Q: The target is a DUF4262 domain-containing protein from Sphingomonadaceae: MSDRPLNDYETRILANVRDHGCHVVSVFDSEDDAKSFVYSVGFWESVGQPEVIILGLPAQMGAFAVNETYRQCKAGLQLADGQLIEGLLDGYDVTCMARAVDRQHLIPDYLNSALWYHNFRTGQPLDAVYQLVWTYEGRWPWDEAAPVELLEDQPLLYSGKFH

The starting binder is a nanobody: EVQLVESGGGLVQPGGSLTLSCAASGFTIGLAMPAWYRQAPGKKRELVAGILSPGLKLYMDSVKGRFTISRDNAKNSVYLQMNSLRAEDTAVYYCAAADASGRGLDNGDLYWGQGTLVTVSS

Structure prediction before any mutation:
């Protein structure tokens, strides 16, 4: 029985999903700015797609990418592992690829509010999330020529190579 | 209380330069992911430049090579050097950052300054 009052955070999530189709969470690591991230809540309910997480970008830019992903999903985009997604960050020379997040990383440290919301609304654990991996000056985090910070800023929450 | 205060805006001719400053106070640990945004009348707010990590700075394509973001951790300040200014750079410029002290709760708020106007006109 879940009859406790929702706190202010939970109430805000519900209102944003109701009014805007999703809620966007920005998380900042107090000890390492490079491990900050942004993720969605409510994509599953609103557009029938996995949630998305993007790491290492400024919060407003990450939020823009998440909101643009929502708009593309509403217009018919189906997220798939290894998919290049165009138009998320036009004007910044950034390309994105969706990668399916391994189950071991579907944990509160990365997705606290999305885990709560999915269980609260469906009674089931959240089991589908995509990481939006982004390029810096045309390089992916796994490219040999990439700055070491690019991989450090984007810990890879998925496994397996994509060729 | 967390505050960001921008300064350095003004009227400048095309081809001119300005330096914007953002002074931060009230942050517990320091600025996380400091950035400059701008908004021209009738347009969406857009990121101009951001510091992602010590070795990674991100610029919008239209300002790359003309603008430089920097920070001075000792002064808890962020700067935007704007060179070769063009009429399309006319906008209100905002400093934004997160407080590095929070994690794990739904705390997706950025802190914003009140803005400083840059006008590029003959």

How does it sit on the target?

A: Numbering sequentially along each chain, its CDR2 rests Leu52 on target Leu57, Pro58 and Trp134, and Leu56 on a patch around target Tyr136 and Leu150. Framework Leu47, Met60 and Asp61 gather at target Tyr92. In CDR3, Ala98 meets target Phe28, and Asp106 forms a salt bridge with target Arg12.

Structures and outcomes alike are computed, not measured, with each effect drawn from comparing predicted interfaces. Each variant mutates the working design, meaning the best binder so far.

Q: Which way does Leu52 to Phe with Ser53 to Asp shift affinity?

A: Sharply downward, in the prediction. Leu52 originally fills a hydrophobic patch, and Ser53 hydrogen-bonds to target Asp153. Extra bulk or repulsion between acids could be responsible, but the variant has no reliable pose to inspect.

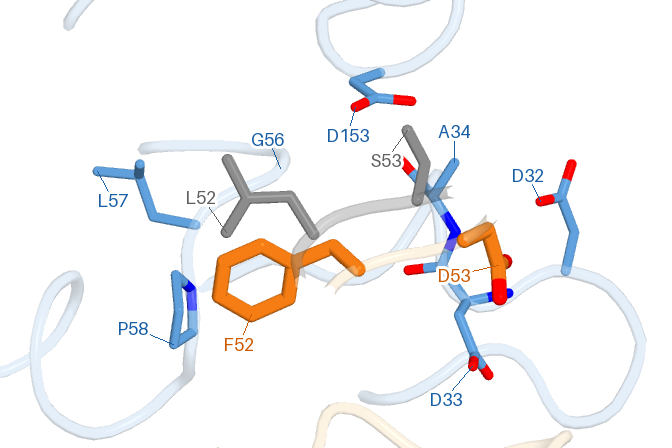
Leu52 to Phe and Ser53 to Asp overlaid on the earlier pose, with old side chains gray, new ones orange, and target residues, including Leu57, Pro58 and Asp153, blue. Dashes in these pictures mark polar contacts in a single prediction; a bond that most other predictions lack is treated as absent in the text.

Q: Does Arg103 to Asn with Gly104 to Tyr improve on the working design?

A: No, predicted affinity is about equal. Both CDR3 positions only graze the target beforehand. Tyr104 now leans on target Val27, but binder Asp106 loses its hydrogen bond to target His23, and binder Leu110 leaves target Gln60. Neither mutation is kept.

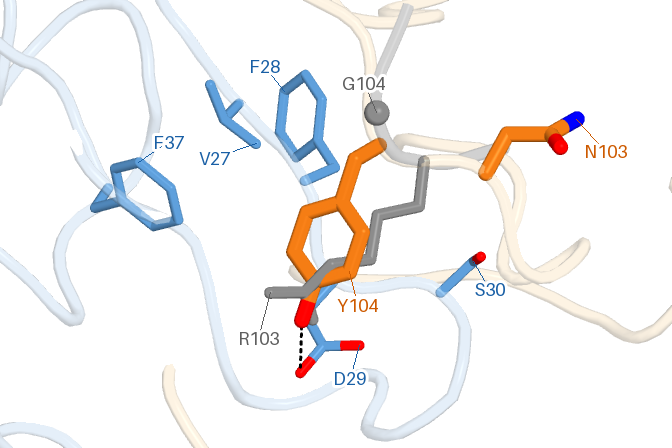
Arg103 to Asn and Gly104 to Tyr near target Val27 and Phe28, with the old binder overlaid on the new pose.

Q: What is the effect of Leu52 to Phe with Ser53 to Leu?

A: Predicted affinity decreases, and the binder's placement becomes uncertain. Leucine adds no charge, yet it cannot supply serine's hydrogen bond to target Asp153, and the phenylalanine may crowd its site.

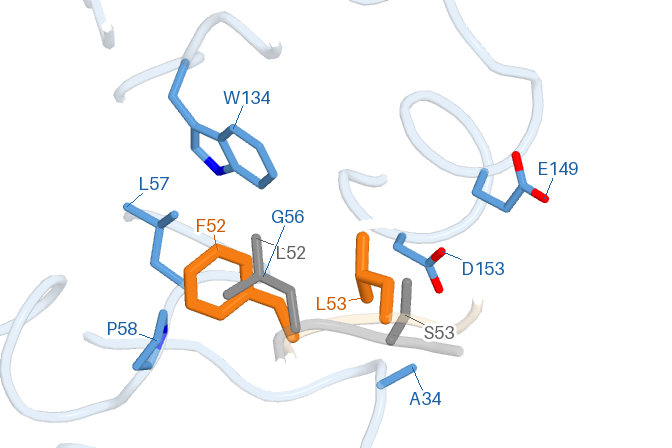
Leu52 to Phe and Ser53 to Leu near target Pro58, Trp134 and Asp153.

Q: True or false: Leu52 to Phe with Asp109 to Glu weakens binding.

A: True, predicted binding is far weaker, with no dependable pose. Binder Asp109 has no steady contact to lose, so suspicion falls on the rigid ring replacing leucine against target Pro58 and Trp134, although that mutation is not isolated.

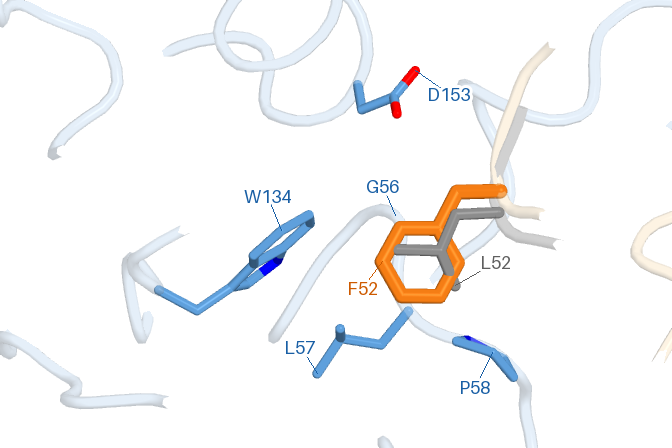
Leu52 to Phe beside target Leu57, Pro58 and Trp134.

Q: Suppose Leu56 goes to Phe and Asn107 to Gln. Is that an upgrade?

A: No, a large predicted downgrade. Leu56 nestles among target Tyr136, Pro147, Eu149's neighbor Leu150, Glu149 and Asp153, whereas binder Asn107 merely brushes the target. The new contacts are unresolved, but the Leu56 site may not accommodate a ring.

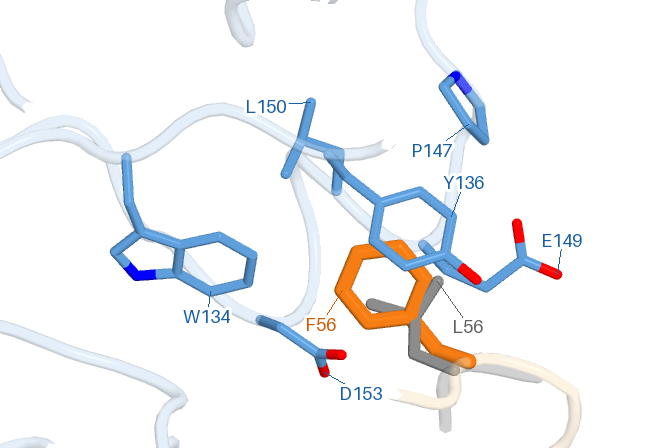
Leu56 to Phe among target Tyr136, Pro147 and Leu150.

Q: Is Leu58 to Tyr with Arg103 to Tyr likely to be harmful?

A: Yes, binding is expected to suffer. Leu58 lies against target Met61, a nonpolar pairing that a larger, more polar side chain might disturb, while Arg103 makes only glancing contact. Without a trustworthy pose, the cause stays open.

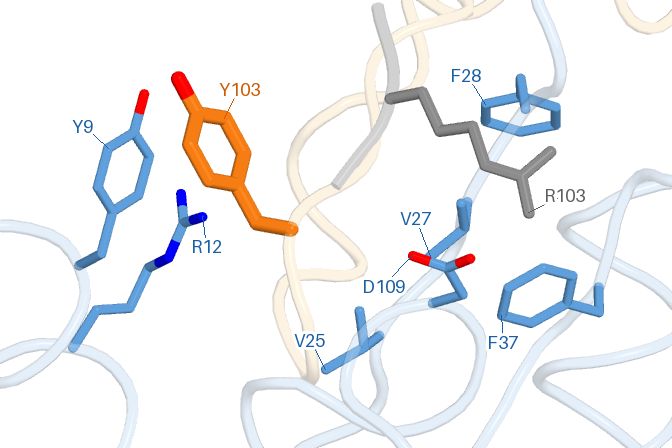
Arg103 to Tyr overlaid on the earlier pose, near target Val27, Phe28 and Asp109.

Q: In which direction does Leu31 to Thr with Gly102 to Leu move affinity?

A: Neither; predicted affinity is about unchanged, and the working design stays. Both positions remain peripheral. Binder Leu105 gains packing on target Tyr9, while binder Ile29, Asp106 and Leu110 each lose some packing.

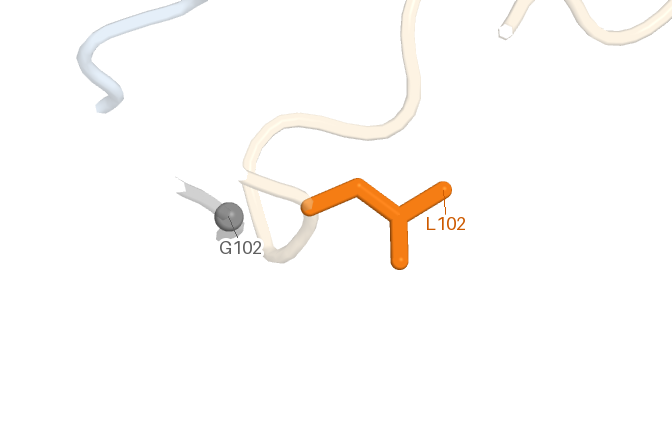
Gly102 to Leu, with no target residue close enough to draw.

Q: Does Lys57 to Phe with Asp106 to Glu give better affinity?

A: Yes, predicted affinity is better, and both enter the working design. Position 57 keeps its backbone hydrogen bond to target Tyr136. Position 106 gives up target Arg12 and His23, instead hydrogen-bonding to target Tyr9, Tyr39 and Ser113 and lying against Val25 and Val27. Binder Gly104 and Asn107 also gain bonds to the target's backbone. Glutamate's extra reach plausibly helps, though Phe57 may contribute.

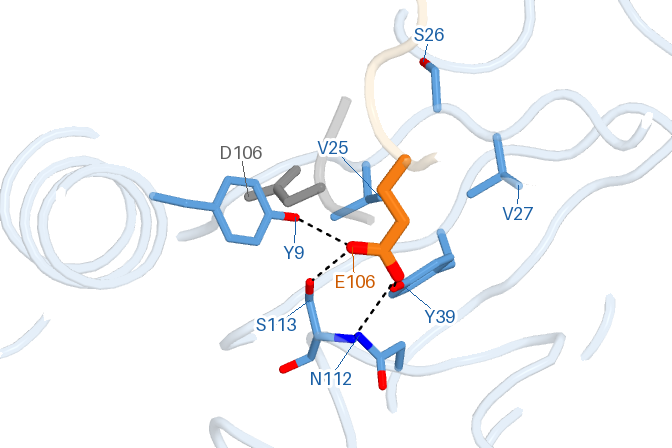
Asp106 to Glu among target Tyr9, Val25, Tyr39 and Ser113.

Q: How does Pro54 to Lys with Leu56 to Pro affect affinity?

A: Modelled affinity falls steeply, and no clear pose emerges. Pro54 hardly reaches target Glu149, but Leu56 is well packed. Proline there probably sacrifices that packing and constrains the loop's backbone.

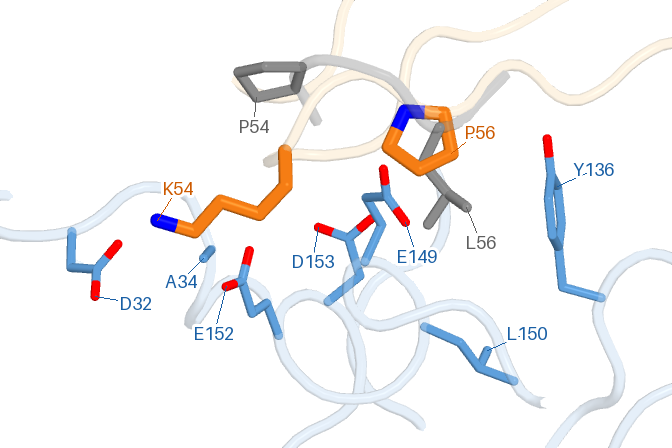
Pro54 to Lys and Leu56 to Pro near target Tyr136, Glu149 and Leu150.

Q: True or false: the variant with Ser53 to Arg and Glu106 to Asp binds less tightly.

A: True, it is predicted to bind far less tightly. Its placement is unreliable, but shortening Glu106 may break the bonds to target Tyr9, Tyr39 and Ser113, and arginine may not fit where serine bonds to target Asp153.

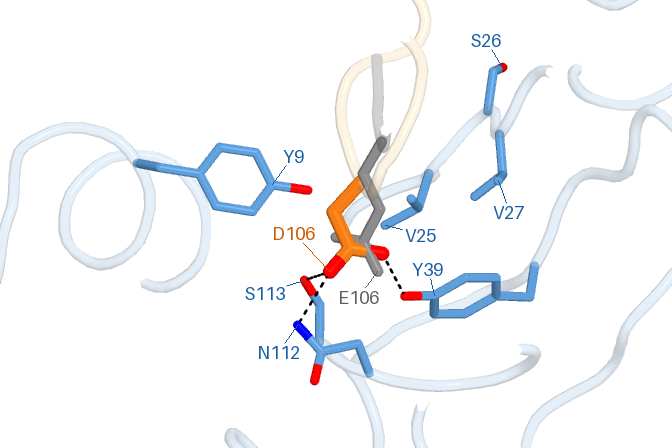
Glu106 to Asp near target Tyr9, Tyr39 and Ser113.

Q: Would Gly55 to Asn with Leu56 to His be an upgrade?

A: No, a severe computed downgrade, without a settled pose. Polar histidine may be a poor substitute for leucine against target Pro147 and Leu150. Gly55 has no steady contact, although its flexibility could matter to the loop.

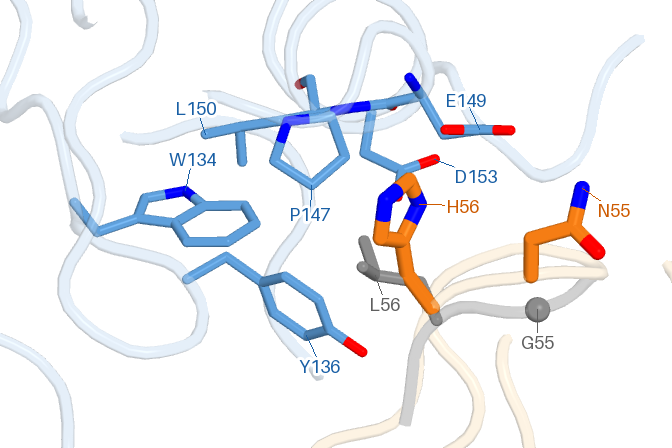
Gly55 to Asn and Leu56 to His near target Tyr136, Pro147 and Leu150.

Q: Is Ser53 to Arg with Arg103 to Ser likely to hurt?

A: Yes, predicted binding suffers greatly, and the new contacts cannot be trusted. Arg103 only skims the target, which points tentatively to position 53. Arginine's charge should suit target Asp153, so its size may be the obstacle.

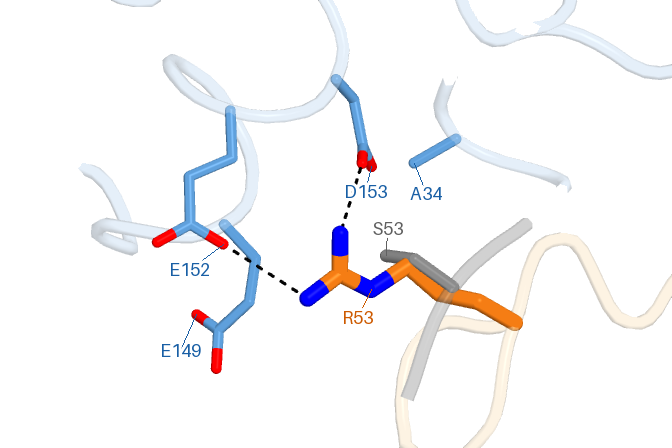
Ser53 to Arg near target Glu149, Glu152 and Asp153.

Q: Which way does Pro54 to Ser alone shift affinity?

A: Strongly upward, in the prediction, and it joins the working design. Where proline scarcely meets target Glu149, serine packs against it and hydrogen-bonds to target Asp153 through both backbone and side chain. Proline lacks an amide hydrogen and a hydroxyl, so these new donors probably explain the gain. Binder Ser53 gives up its bond to that aspartate, and binder Leu52 trades contact with target Trp134 for Asp153.

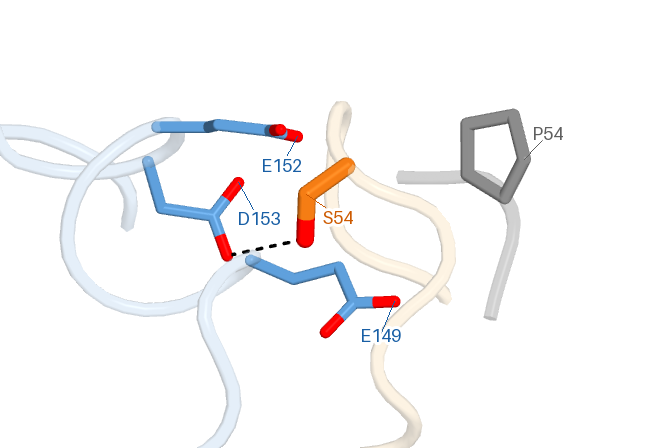
Pro54 to Ser beside target Glu149 and Asp153, with the old binder overlaid on the new pose.

Q: Does Ala98 to Leu with Gly108 to Ala beat the working design?

A: Yes, predicted affinity improves, and both are carried forward. Leu98 still touches target Phe28, presumably offering the ring more nonpolar surface. Position 108 remains a light contact, and binder Asp61 gains a bond to the backbone of target Tyr92. Neither mutation can take sole credit.

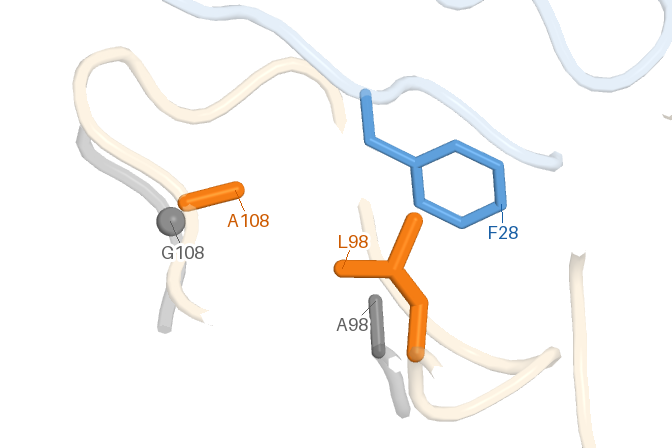
Ala98 to Leu and Gly108 to Ala with target Phe28.

Q: What does Ser54 to Gly with Leu98 to Gly do?

A: Computed affinity decreases greatly. Gly54 retains the backbone bond to target Asp153 but loses the side-chain bond and the packing on target Glu149. Gly98 almost loses touch with target Phe28. Either missing side chain, or the added flexibility, could account for the drop.

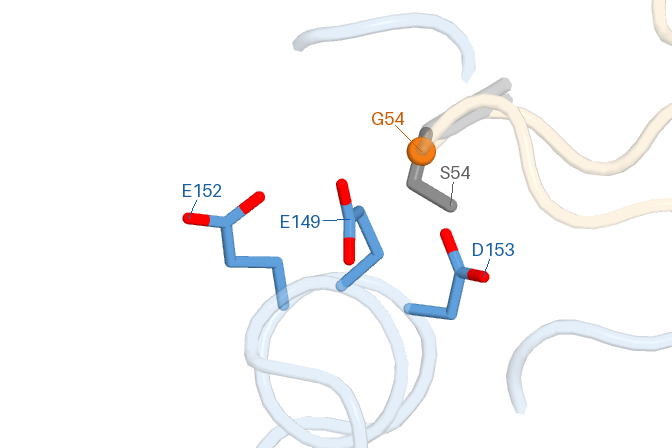
Ser54 to Gly beside target Glu149 and Asp153.

Q: True or false: Ser54 to Arg with Gly102 to Glu loosens binding.

A: True, predicted binding is weaker. Arg54 lies along target Glu149, Glu152 and Asp153 and keeps the backbone bond, but lacks serine's side-chain bond. Glu102 loses glycine's backbone bonds to target Ser30. Those losses may outweigh any attraction between arginine and the acids.

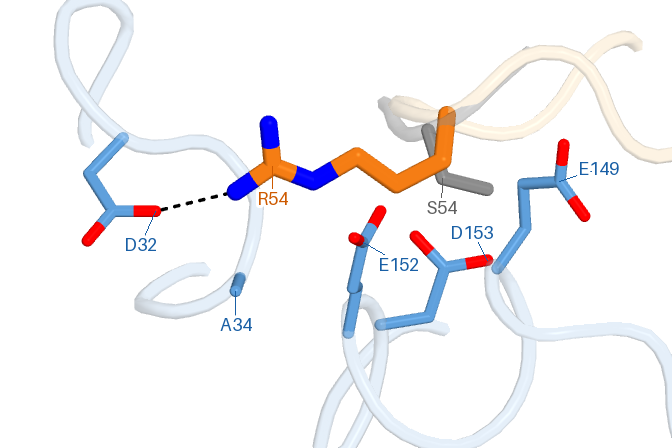
Ser54 to Arg near target Glu149, Glu152 and Asp153.

Q: Which design ranks best overall?

A: The one carrying Pro54 to Ser, Lys57 to Phe, Ala98 to Leu, Asp106 to Glu and Gly108 to Ala. It has a confidently modelled interface and is predicted to bind far better than the start.

Its sequence is: EVQLVESGGGLVQPGGSLTLSCAASGFTIGLAMPAWYRQAPGKKRELVAGILSSGLFLYMDSVKGRFTISRDNAKNSVYLQMNSLRAEDTAVYYCAALDASGRGLENADLYWGQGTLVTVSS

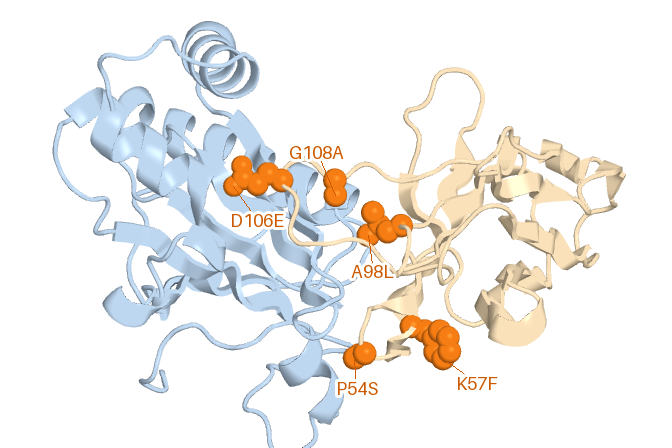
The whole final complex, with the target pale blue, the binder pale orange, and side chains that differ from the start as orange spheres.

Q: What does this target want from a binder?

A: In CDR2, the predictions most clearly favor a small hydrogen-bond donor, serine, at 54, facing target Asp153. Paired mutations also support keeping serine at 53 and leucines at 52, 56 and 58, which cover target Pro58, Leu150 and Met61.

In CDR3, they favor leucine at 98 against target Phe28, and glutamate at 106 reaching target Tyr9, Tyr39 and Ser113, though each arrives with a partner mutation. Binder Gly102, Gly104 and Asn107 add backbone bonds along target Ser26 to Ser30. The framework contacts with target Tyr92 and Gln60 persist, but no variant tests them.

Variants with Phe at 52, larger residues at 53, Phe, Pro or His at 56, or glycines at both 54 and 98 all fare worse. Even beside the target's acidic helix, the predictions favor close fit and well-placed hydrogen bonds over added positive charge.